# Nanobody substitutions against an ImmA/IrrE family metallo-endopeptidase

The target is an ImmA/IrrE family metallo-endopeptidase: MNVKTLVETYKTANPFTLADNLGIEYHYVDFPDKLKGRIVVDDEEPIILLNESIKETPMKYFVMGHELKHALDHSDLLGYYSLCYGGKGKLEREANDFAEELMYYFQKEIA

The starting binder is a nanobody, numbered sequentially along its chain: QVQLQESGGGLVQAGGSLRLSCAASGSRLTIMSMGWYRQAPGKQRELVAVINVDGANYADSVKGRFTISRDNAKNTVYLQMDSLRPEDTAVYYCNAKLWSRPDYGYWGQGTQVTVSS

Modelled complex:
């Protein structure tokens, strides 16, 4: 599902509100500082994990949008791609593009 | 790539006011934060103010006197500088960070602010 459709459907670009509306579970956890977020899969359901270190920064919105893309469109591929050089790069670019577009709508929403 | 253009600098007497503007241009700009830094001769560049989705933050030395604001439609940030002091004399630089490159800051060329006593 693309960003425009999500924003129009749920009337928000806030990635945390979108995750709530989509029934996607997320938690803050302690990671090494270089890792800002990840997806884990539990019983074929994606769970978003966010680094506690970004909780009080604006980066939480971008990282949540990035992981939301993975949860929606990449969750069945993540284990496979963790072992492949280059494969993870494409999915990461897709997630970054999604997050960037989502932030475009979000910053207009909160202005 | 992002280009930043500052304007609004100049000479002003102590107690006066000045308003700086910085317009960001480039393709597909989605800017996480914009802000102002300043550098006086012989000193290190220091943060003056920054604005993002969570609000504005100011250096202690300018709180209550300076106000940062942002026009997202124009990708422009403003710095309203009131009650100016000679120690505010510096080159003021605009800074922007994109969501896609949060560790990399784009910088303007700077605009001179001179406050005479």
């Amino acid at each position: 599902m693309n960003v425009k459709t999500l924003v129009e459907t749920y009337k928000t670009a806030n990635p945390f509100t979108l995750a709530d509306n989509l029934g996607i579970e997320y938690h803050y956890v302690d990671f090494p500082d270089k890792l800002k977020g990840r997806i884990v899969v539990d019983d074929e359901e994606p769970i978003i994990l966010l680094n506690e270190s970004i909780k009080e920064t604006p980066m939480k919105y971008f990282v949540m949008g990035h992981e939301l893309k993975h949860a929606l469109d990449h969750s069945d591929l993540l284990g496979y791609y963790s072992l492949c050089y280059g494969g993870k790069g494409k999915l990461e670019r897709e997630a970054n593009d999604f997050a960037e577009e989502l932030m475009y709508y979000f910053q207009k929403e909160i202005a | 790539q992002v280009q930043l253009q500052e304007s609004g600098g100049g000479l002003v007497q102590a107690g006066g006011s000045l308003r700086l503007s910085c317009a960001a241009s480039g393709s597909r700009l989605t800017i996480m934060s914009m802000g102002w830094y300043r550098q006086a001769p012989g000193k290190q560049r220091e943060l003056v103010a920054v604005i993002n989705v969570d609000g504005a933050n100011y250096a202690d030395s300018v709180k209550g006197r300076f106000t940062i604001s942002r026009d997202n439609a124009k990708n422009t940030v403003y710095l309203q500088m009131d009650s100016l002091r000679p120690e505010d004399t510096a080159v003021y630089y605009c800074n922007a960070k994109l969501w896609s490159r949060p560790d990399y800051g784009y910088w303007g060329q700077g605009t001179q602010v001179t406050v005479s006593s």

All structures and binding outcomes described here are computed predictions, not measurements.

## CDR1 and neighbouring CDR2

Problem 1. What does L29R, in the binder's CDR1, do to binding?

Solution. It is expected to help. Leu29 has no steady target contact, whereas Arg29 lies against target Glu100 and forms a salt bridge with it. Binder Thr30 gains a backbone hydrogen bond to that glutamate, while binder Val53 and Trp99 reach target Gln107 and Met59, respectively. Pairing opposite charges may seat the whole interface better. L29R enters the running best.

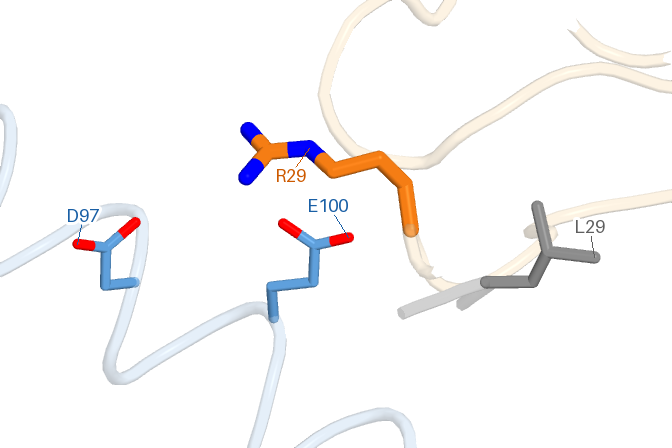
L29R is shown with the old side chain gray, the new one orange, and target Asp97 and Glu100 blue. Dashes in these pictures mark polar contacts in a single prediction; some don't hold up in repeat predictions, and the text doesn't count them.

Problem 2. V53I slightly enlarges a hydrophobic CDR2 side chain. What follows?

Solution. The predicted effect is neutral. Valine and isoleucine both nestle against target Pro58, Tyr61, Phe106, Gln107 and Ile110. This largely nonpolar patch seems to accommodate the extra carbon without rewarding it, and Val53 stays.

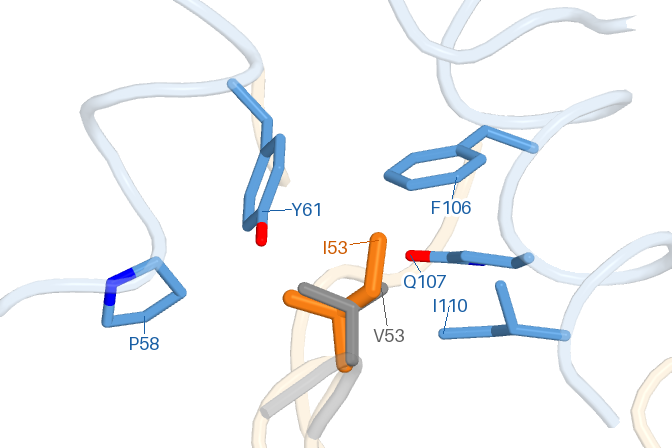
V53I is shown with target Pro58, Tyr61, Phe106, Gln107 and Ile110.

Problem 3. How does S33E, which adds a negative charge to CDR1, fare?

Solution. The variant is expected to be a stronger binder. Neither Ser33 nor Glu33 touches the target consistently, and binder Thr30 loses its packing against target Tyr104, so the contacts do not explain the gain. The running best now carries L29R/S33E.

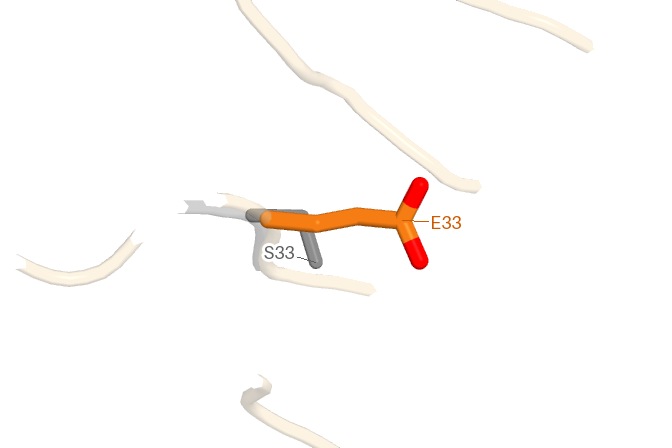
S33E is shown, with no target residue close enough to draw.

Problem 4. With Glu33 in place, what happens when R29L restores the original CDR1 leucine?

Solution. The reversion is expected to hurt. Arg29 rests against target Glu100, while Leu29 only grazes target Gln107. The contacts that binder Thr30, Val53 and Trp99 gained in the first trial disappear too, supporting the idea that arginine steadies more than its own position. Arg29 is kept.

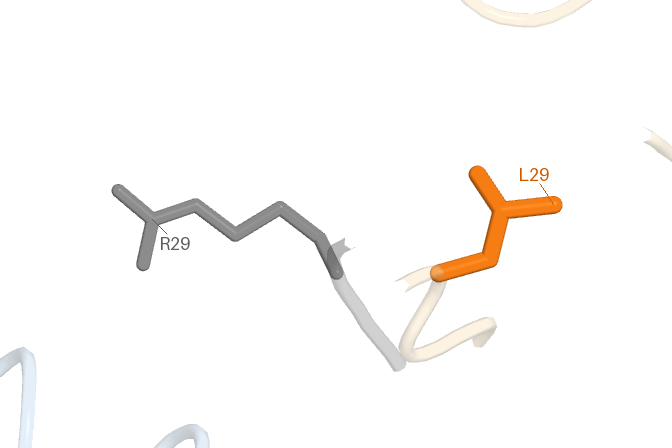
R29L is shown with the old binder laid onto the new pose.

Problem 5. I31S puts a small polar side chain in CDR1. What is the effect?

Solution. The predicted effect is strongly negative. Ser31 keeps the backbone hydrogen bond that Ile31 makes to target Gln107, but binder Thr30 loses its backbone bond to target Glu100. Isoleucine's nonpolar bulk may support the shape of the loop.

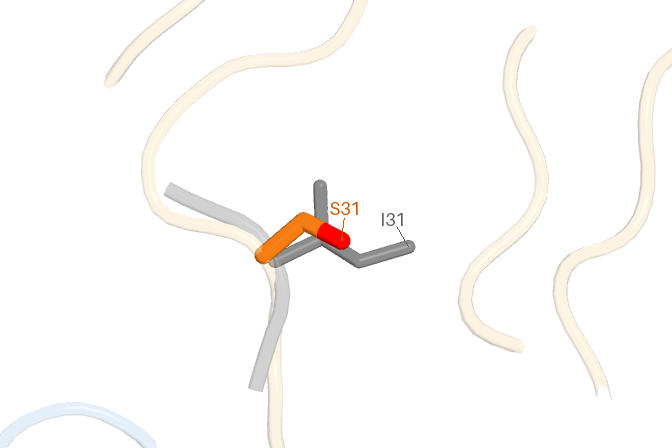
I31S is shown, with no target residue near enough to include.

Problem 6. Threonine branches at its beta carbon, as isoleucine does. How does I31T compare with the running best?

Solution. It is expected to be a much weaker binder. The backbone bond to target Gln107 persists, and no contact change accounts for the drop. Together with the serine trial, this suggests that size or hydrophobicity matters beyond branching alone. Ile31 stays.

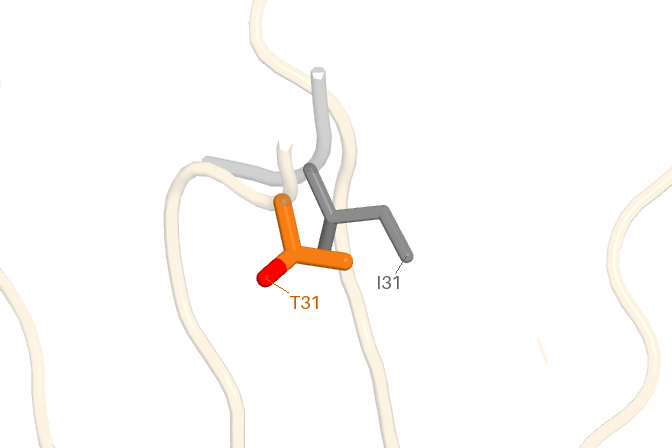
I31T is shown, with no target residue within drawing range.

## The loops around target Pro58 and Glu100

Problem 7. W99Y exchanges one aromatic residue for another in CDR3. How does binding respond?

Solution. The substitution is expected to hurt. Trp99 spans target Pro58, Met59, Phe62, Met103 and Gln107 and hydrogen-bonds to that glutamine; Tyr99 retains only Phe62 and Met103. Binder Val53 also loses target Pro58. Binder Thr30, Asp54 and Asn72 gain packing with target Met103, Tyr61 and Gln107, respectively, but this apparently cannot replace the broad indole ring. Trp99 remains.

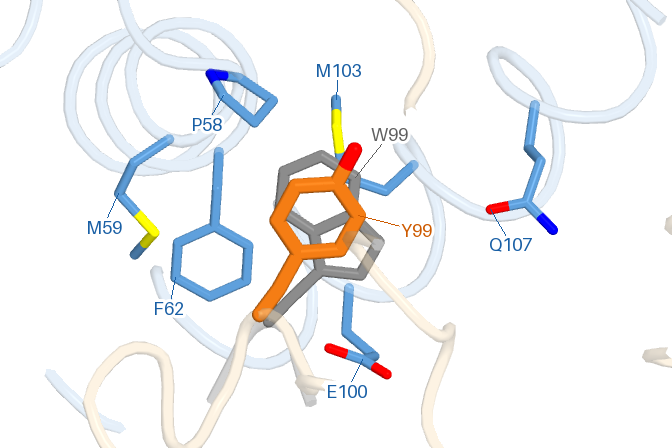
W99Y is shown with target Pro58, Met59, Phe62, Glu100, Met103 and Gln107.

Problem 8. What comes of N52F, which brings an aromatic ring into CDR2?

Solution. A much weaker binder is expected. Asn52 sits against target Pro58, but with Phe52 the nanobody cannot be placed reliably on the target. The ring may be too bulky for this spot, so Asn52 stays.

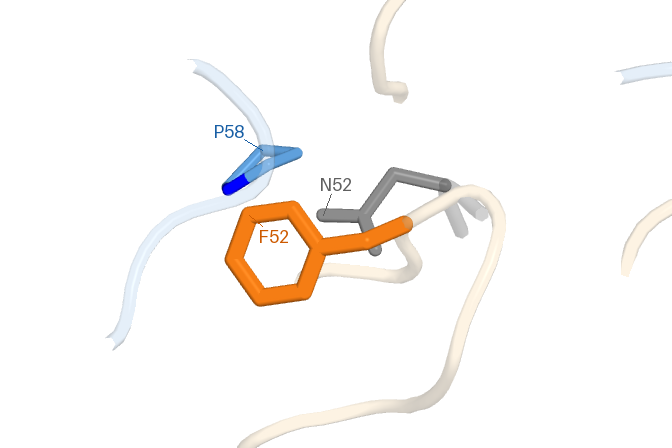
N52F is shown beside target Pro58.

Problem 9. T30N replaces a CDR1 threonine with an amide-bearing residue. What is the result?

Solution. The predicted effect is negative. Asn30 keeps the backbone bond to target Glu100, adds further hydrogen bonding to that residue, including its backbone, and touches target Tyr104. Binder Trp99 also gains target Tyr61. However, binder Met32 loses target Met59, and binder Val53 loses target Pro58 and Gln107. The local bonds may come at the cost of more valuable packing elsewhere. Thr30 is retained.

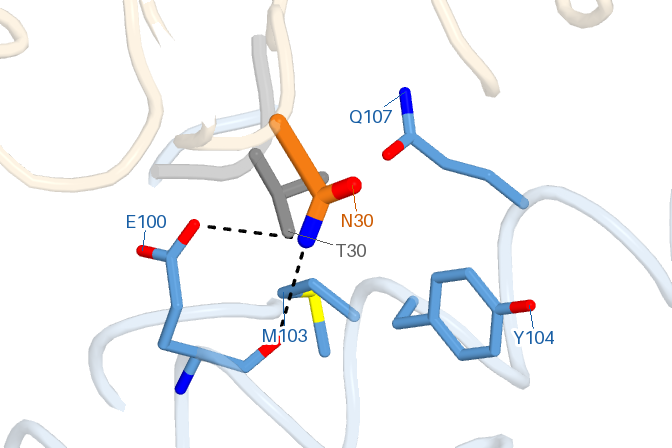
T30N is shown with target Glu100, Met103, Tyr104 and Gln107.

Problem 10. What if D54G removes an acidic side chain from CDR2?

Solution. It is expected to make little difference. Asp54 only brushes target Thr57, Pro58, Lys60 and Tyr61, and Gly54 makes no lasting contact. The aspartate seems to contribute little overall, and the running best is unchanged.

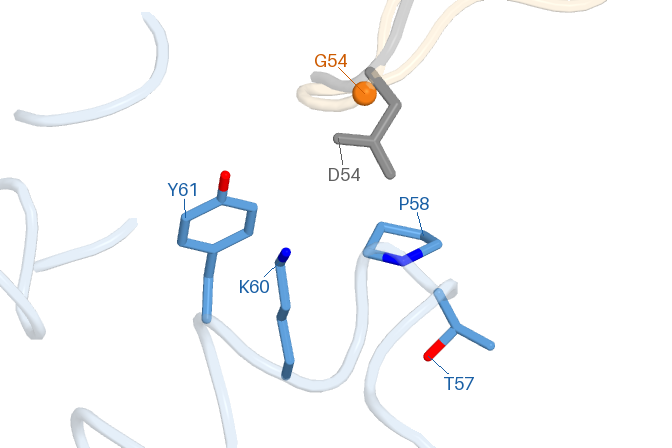
D54G is shown with target Thr57, Pro58, Lys60 and Tyr61.

Problem 11. V53R introduces a long, positively charged side chain in CDR2. How does it fare?

Solution. It is expected to hurt greatly. Val53 fits against target Pro58, Tyr61, Gln107 and Ile110, whereas the arginine variant has no dependable modelled position. A patch that accepts valine or isoleucine probably offers neither the room nor the polar surroundings that arginine needs. Val53 stays.

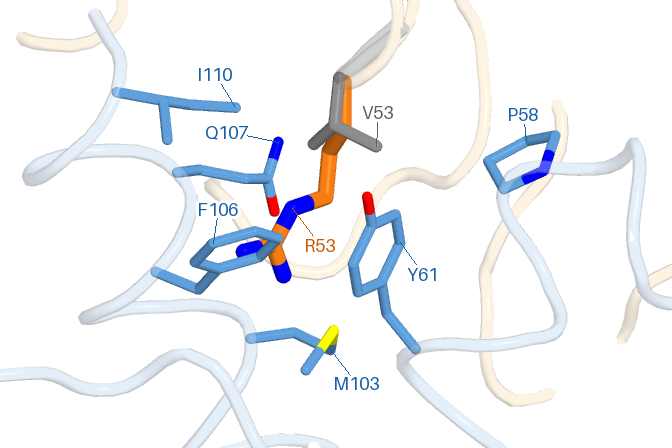
V53R is laid onto the earlier design's pose, near target Pro58, Tyr61, Met103, Phe106, Gln107 and Ile110.

Problem 12. Methionine is flexible and unbranched. What does N52M do in CDR2?

Solution. Its predicted effect is strongly negative. Where Asn52 meets target Pro58, Met52 leaves the arrangement of the complex uncertain. Since phenylalanine behaves similarly, the position may need asparagine's compactness, its polarity or both. Asn52 is kept.

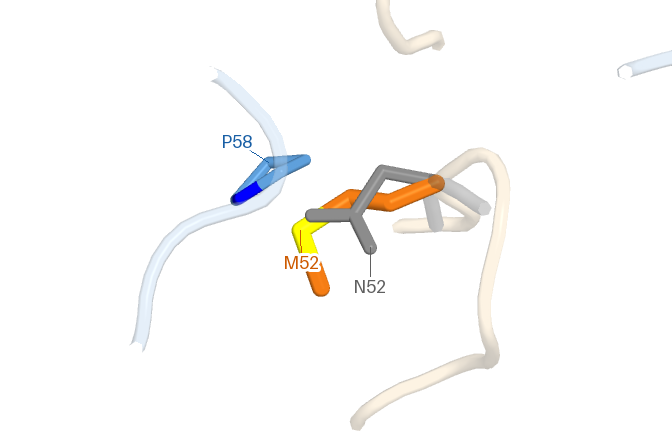
N52M is shown beside target Pro58.

## The middle of CDR1

Problem 13. How does the binder respond to a positive charge introduced by I31R?

Solution. It is expected to be a far weaker binder. Ile31 bonds through its backbone to target Gln107, but the variant yields no trustworthy complex to compare. Serine, threonine and arginine differ in size yet are all more polar than isoleucine, which suggests a hydrophobic structural role. Ile31 remains.

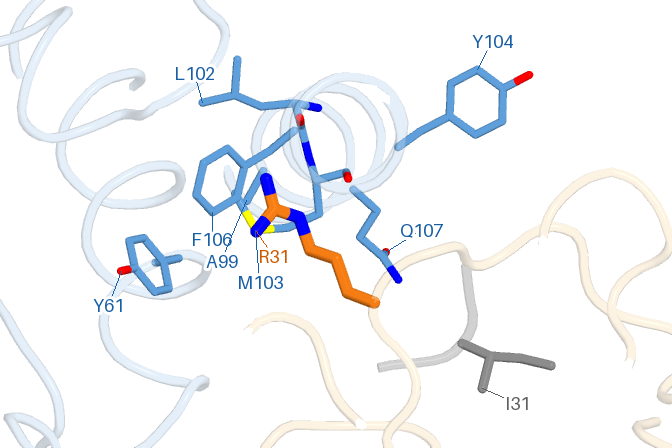
I31R is laid onto the earlier design's pose, among target residues including Tyr61, Met103, Tyr104 and Gln107.

Problem 14. M32L swaps nonpolar side chains of similar size. What follows?

Solution. The substitution is expected to hurt badly. Met32 lies across target Pro58 and Met59; with Leu32, no clear binding arrangement emerges. Leucine's shorter, branched chain may be unable to follow a surface that flexible methionine fits. Met32 stays.

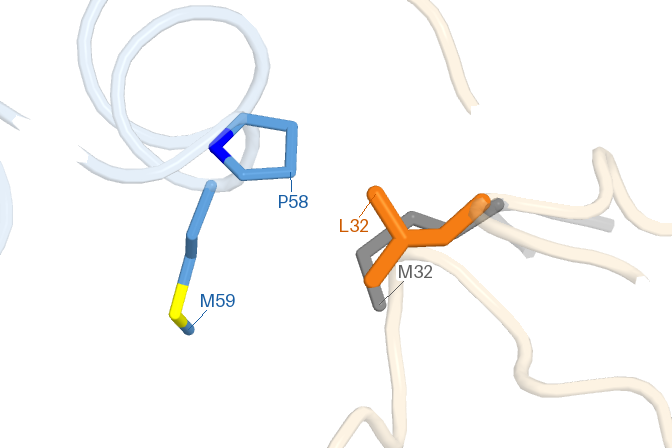
M32L is shown with target Pro58 and Met59.

## The CDR3 loop

Problem 15. What happens when P102L replaces a binder proline with leucine?

Solution. A much weaker binder is expected. Leu102 touches target Met59 as Pro102 does, but binder Met32 and Trp99 both lose that methionine, and binder Arg29 loses its packing with target Glu100. Trp99 does gain target Tyr61. Proline's rigidity probably holds the loop in a shape that supports the wider interface, and it is retained.

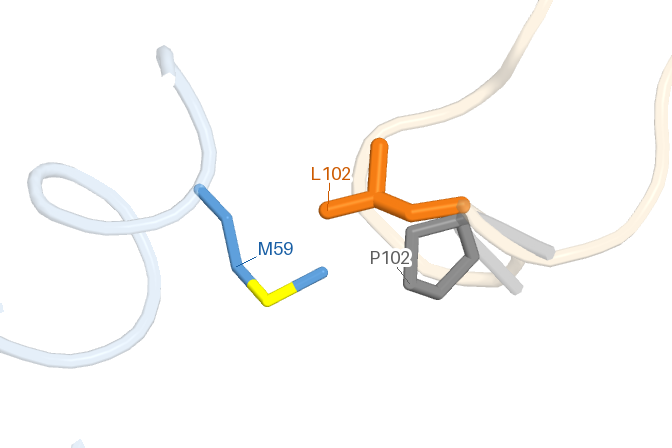
P102L is shown beside target Met59.

Problem 16. S100P places a proline next to binder Trp99. What is the effect?

Solution. The predicted effect is strongly negative. Binder Ser100 only skims target Glu100, yet the proline variant cannot be positioned with confidence. Proline restricts the backbone and removes its amide hydrogen, which may distort the loop carrying Trp99. The substitution is dropped.

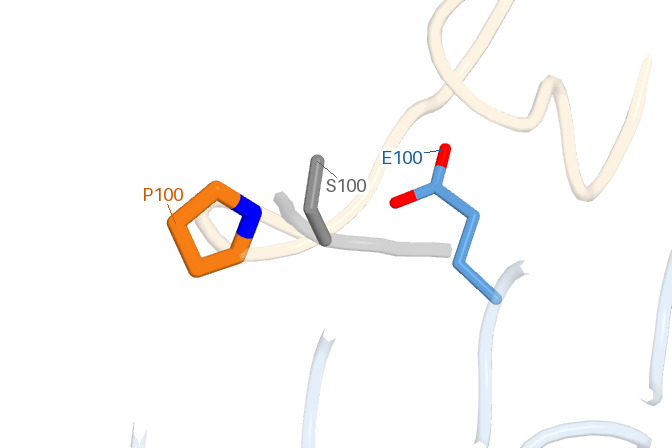
S100P is laid onto the earlier design's pose, beside target Glu100.

Problem 17. S100T adds a methyl group at the same binder position. How does it compare with the running best?

Solution. It is expected to help. In place of serine's glancing contact with target Glu100, Thr100 packs against target Phe62, and binder Thr30 regains target Tyr104. The methyl group plausibly offers the phenylalanine a nonpolar surface without imposing proline's backbone constraints. S100T joins the running best.

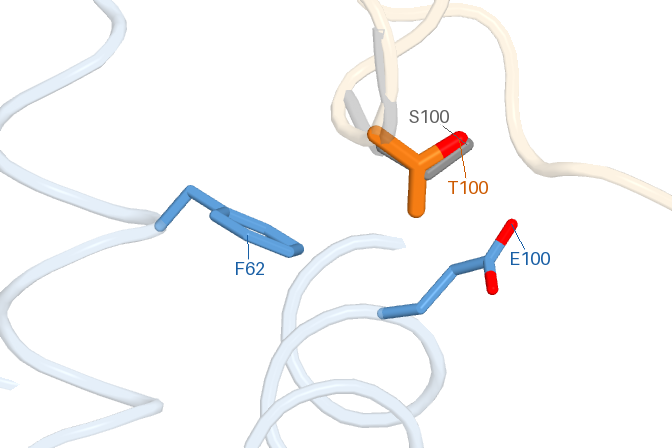
S100T is shown with target Phe62 and Glu100.

## The edge of CDR2

Problem 18. D54M trades the binder's aspartate for a longer, uncharged side chain. What results?

Solution. The predicted effect is positive. In the current running best, Asp54 forms a salt bridge with target Lys60. Met54 gives that up and lies along target Glu56, Thr57, Pro58 and Lys60. Since removing the charge with glycine is neutral in an earlier trial, the gain probably comes from added packing. D54M is carried forward.

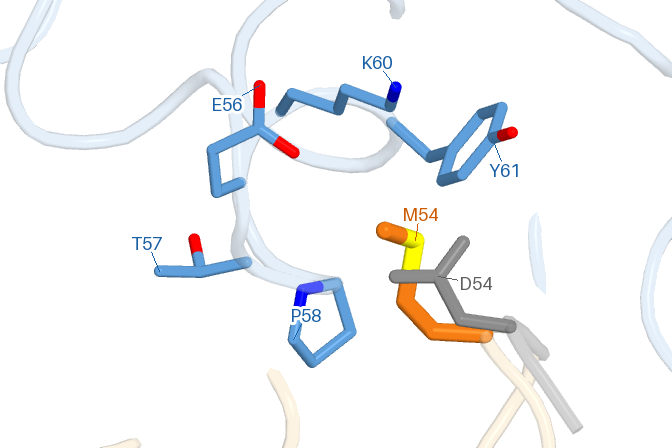
D54M is shown with target Glu56, Thr57, Pro58, Lys60 and Tyr61.

## The whole interface

The overall best design carries L29R/S33E/D54M/S100T. It is expected to be a much stronger binder than the start, and its interface is modelled with confidence.

Its sequence is: QVQLQESGGGLVQAGGSLRLSCAASGSRRTIMEMGWYRQAPGKQRELVAVINVMGANYADSVKGRFTISRDNAKNTVYLQMDSLRPEDTAVYYCNAKLWTRPDYGYWGQGTQVTVSS

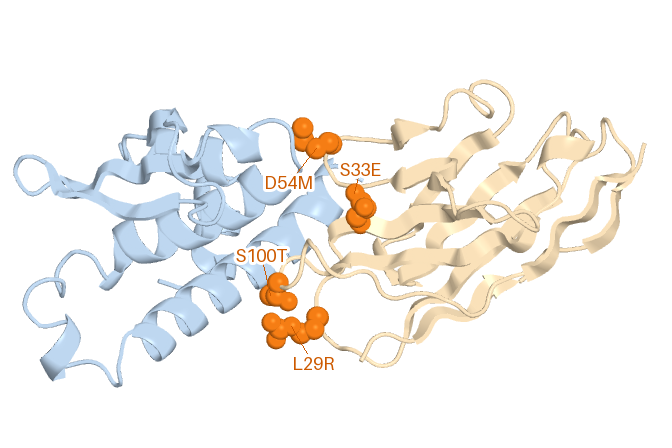
The final complex shows the target in pale blue and the binder in pale orange, with side chains that differ from the start as orange spheres.

The predictions favor a binder that covers the target's nonpolar helical surface around Pro58, Met59, Tyr61, Phe62 and Met103 with well-fitted side chains. On the binder, that means broad Trp99, flexible Met32, compact Asn52, rigid Pro102 and valine or isoleucine at position 53, with Thr100 and Met54 extending the packing.

They also favor polar anchors. Binder Arg29 and Thr30 engage target Glu100, while the backbone of binder Ile31 and framework Asn72 hydrogen-bond with target Gln107, although Asn72 is never varied. Binder Glu33 is favored for reasons the contacts do not reveal.

The predictions argue against polar residues at binder position 31, large nonpolar ones at 52, arginine at 53, proline at 100 and leucine at 29 or 102. Even the conservative-looking M32L, W99Y and T30N are expected to weaken binding, which suggests that this target is sensitive to a side chain's exact shape as well as its chemical class.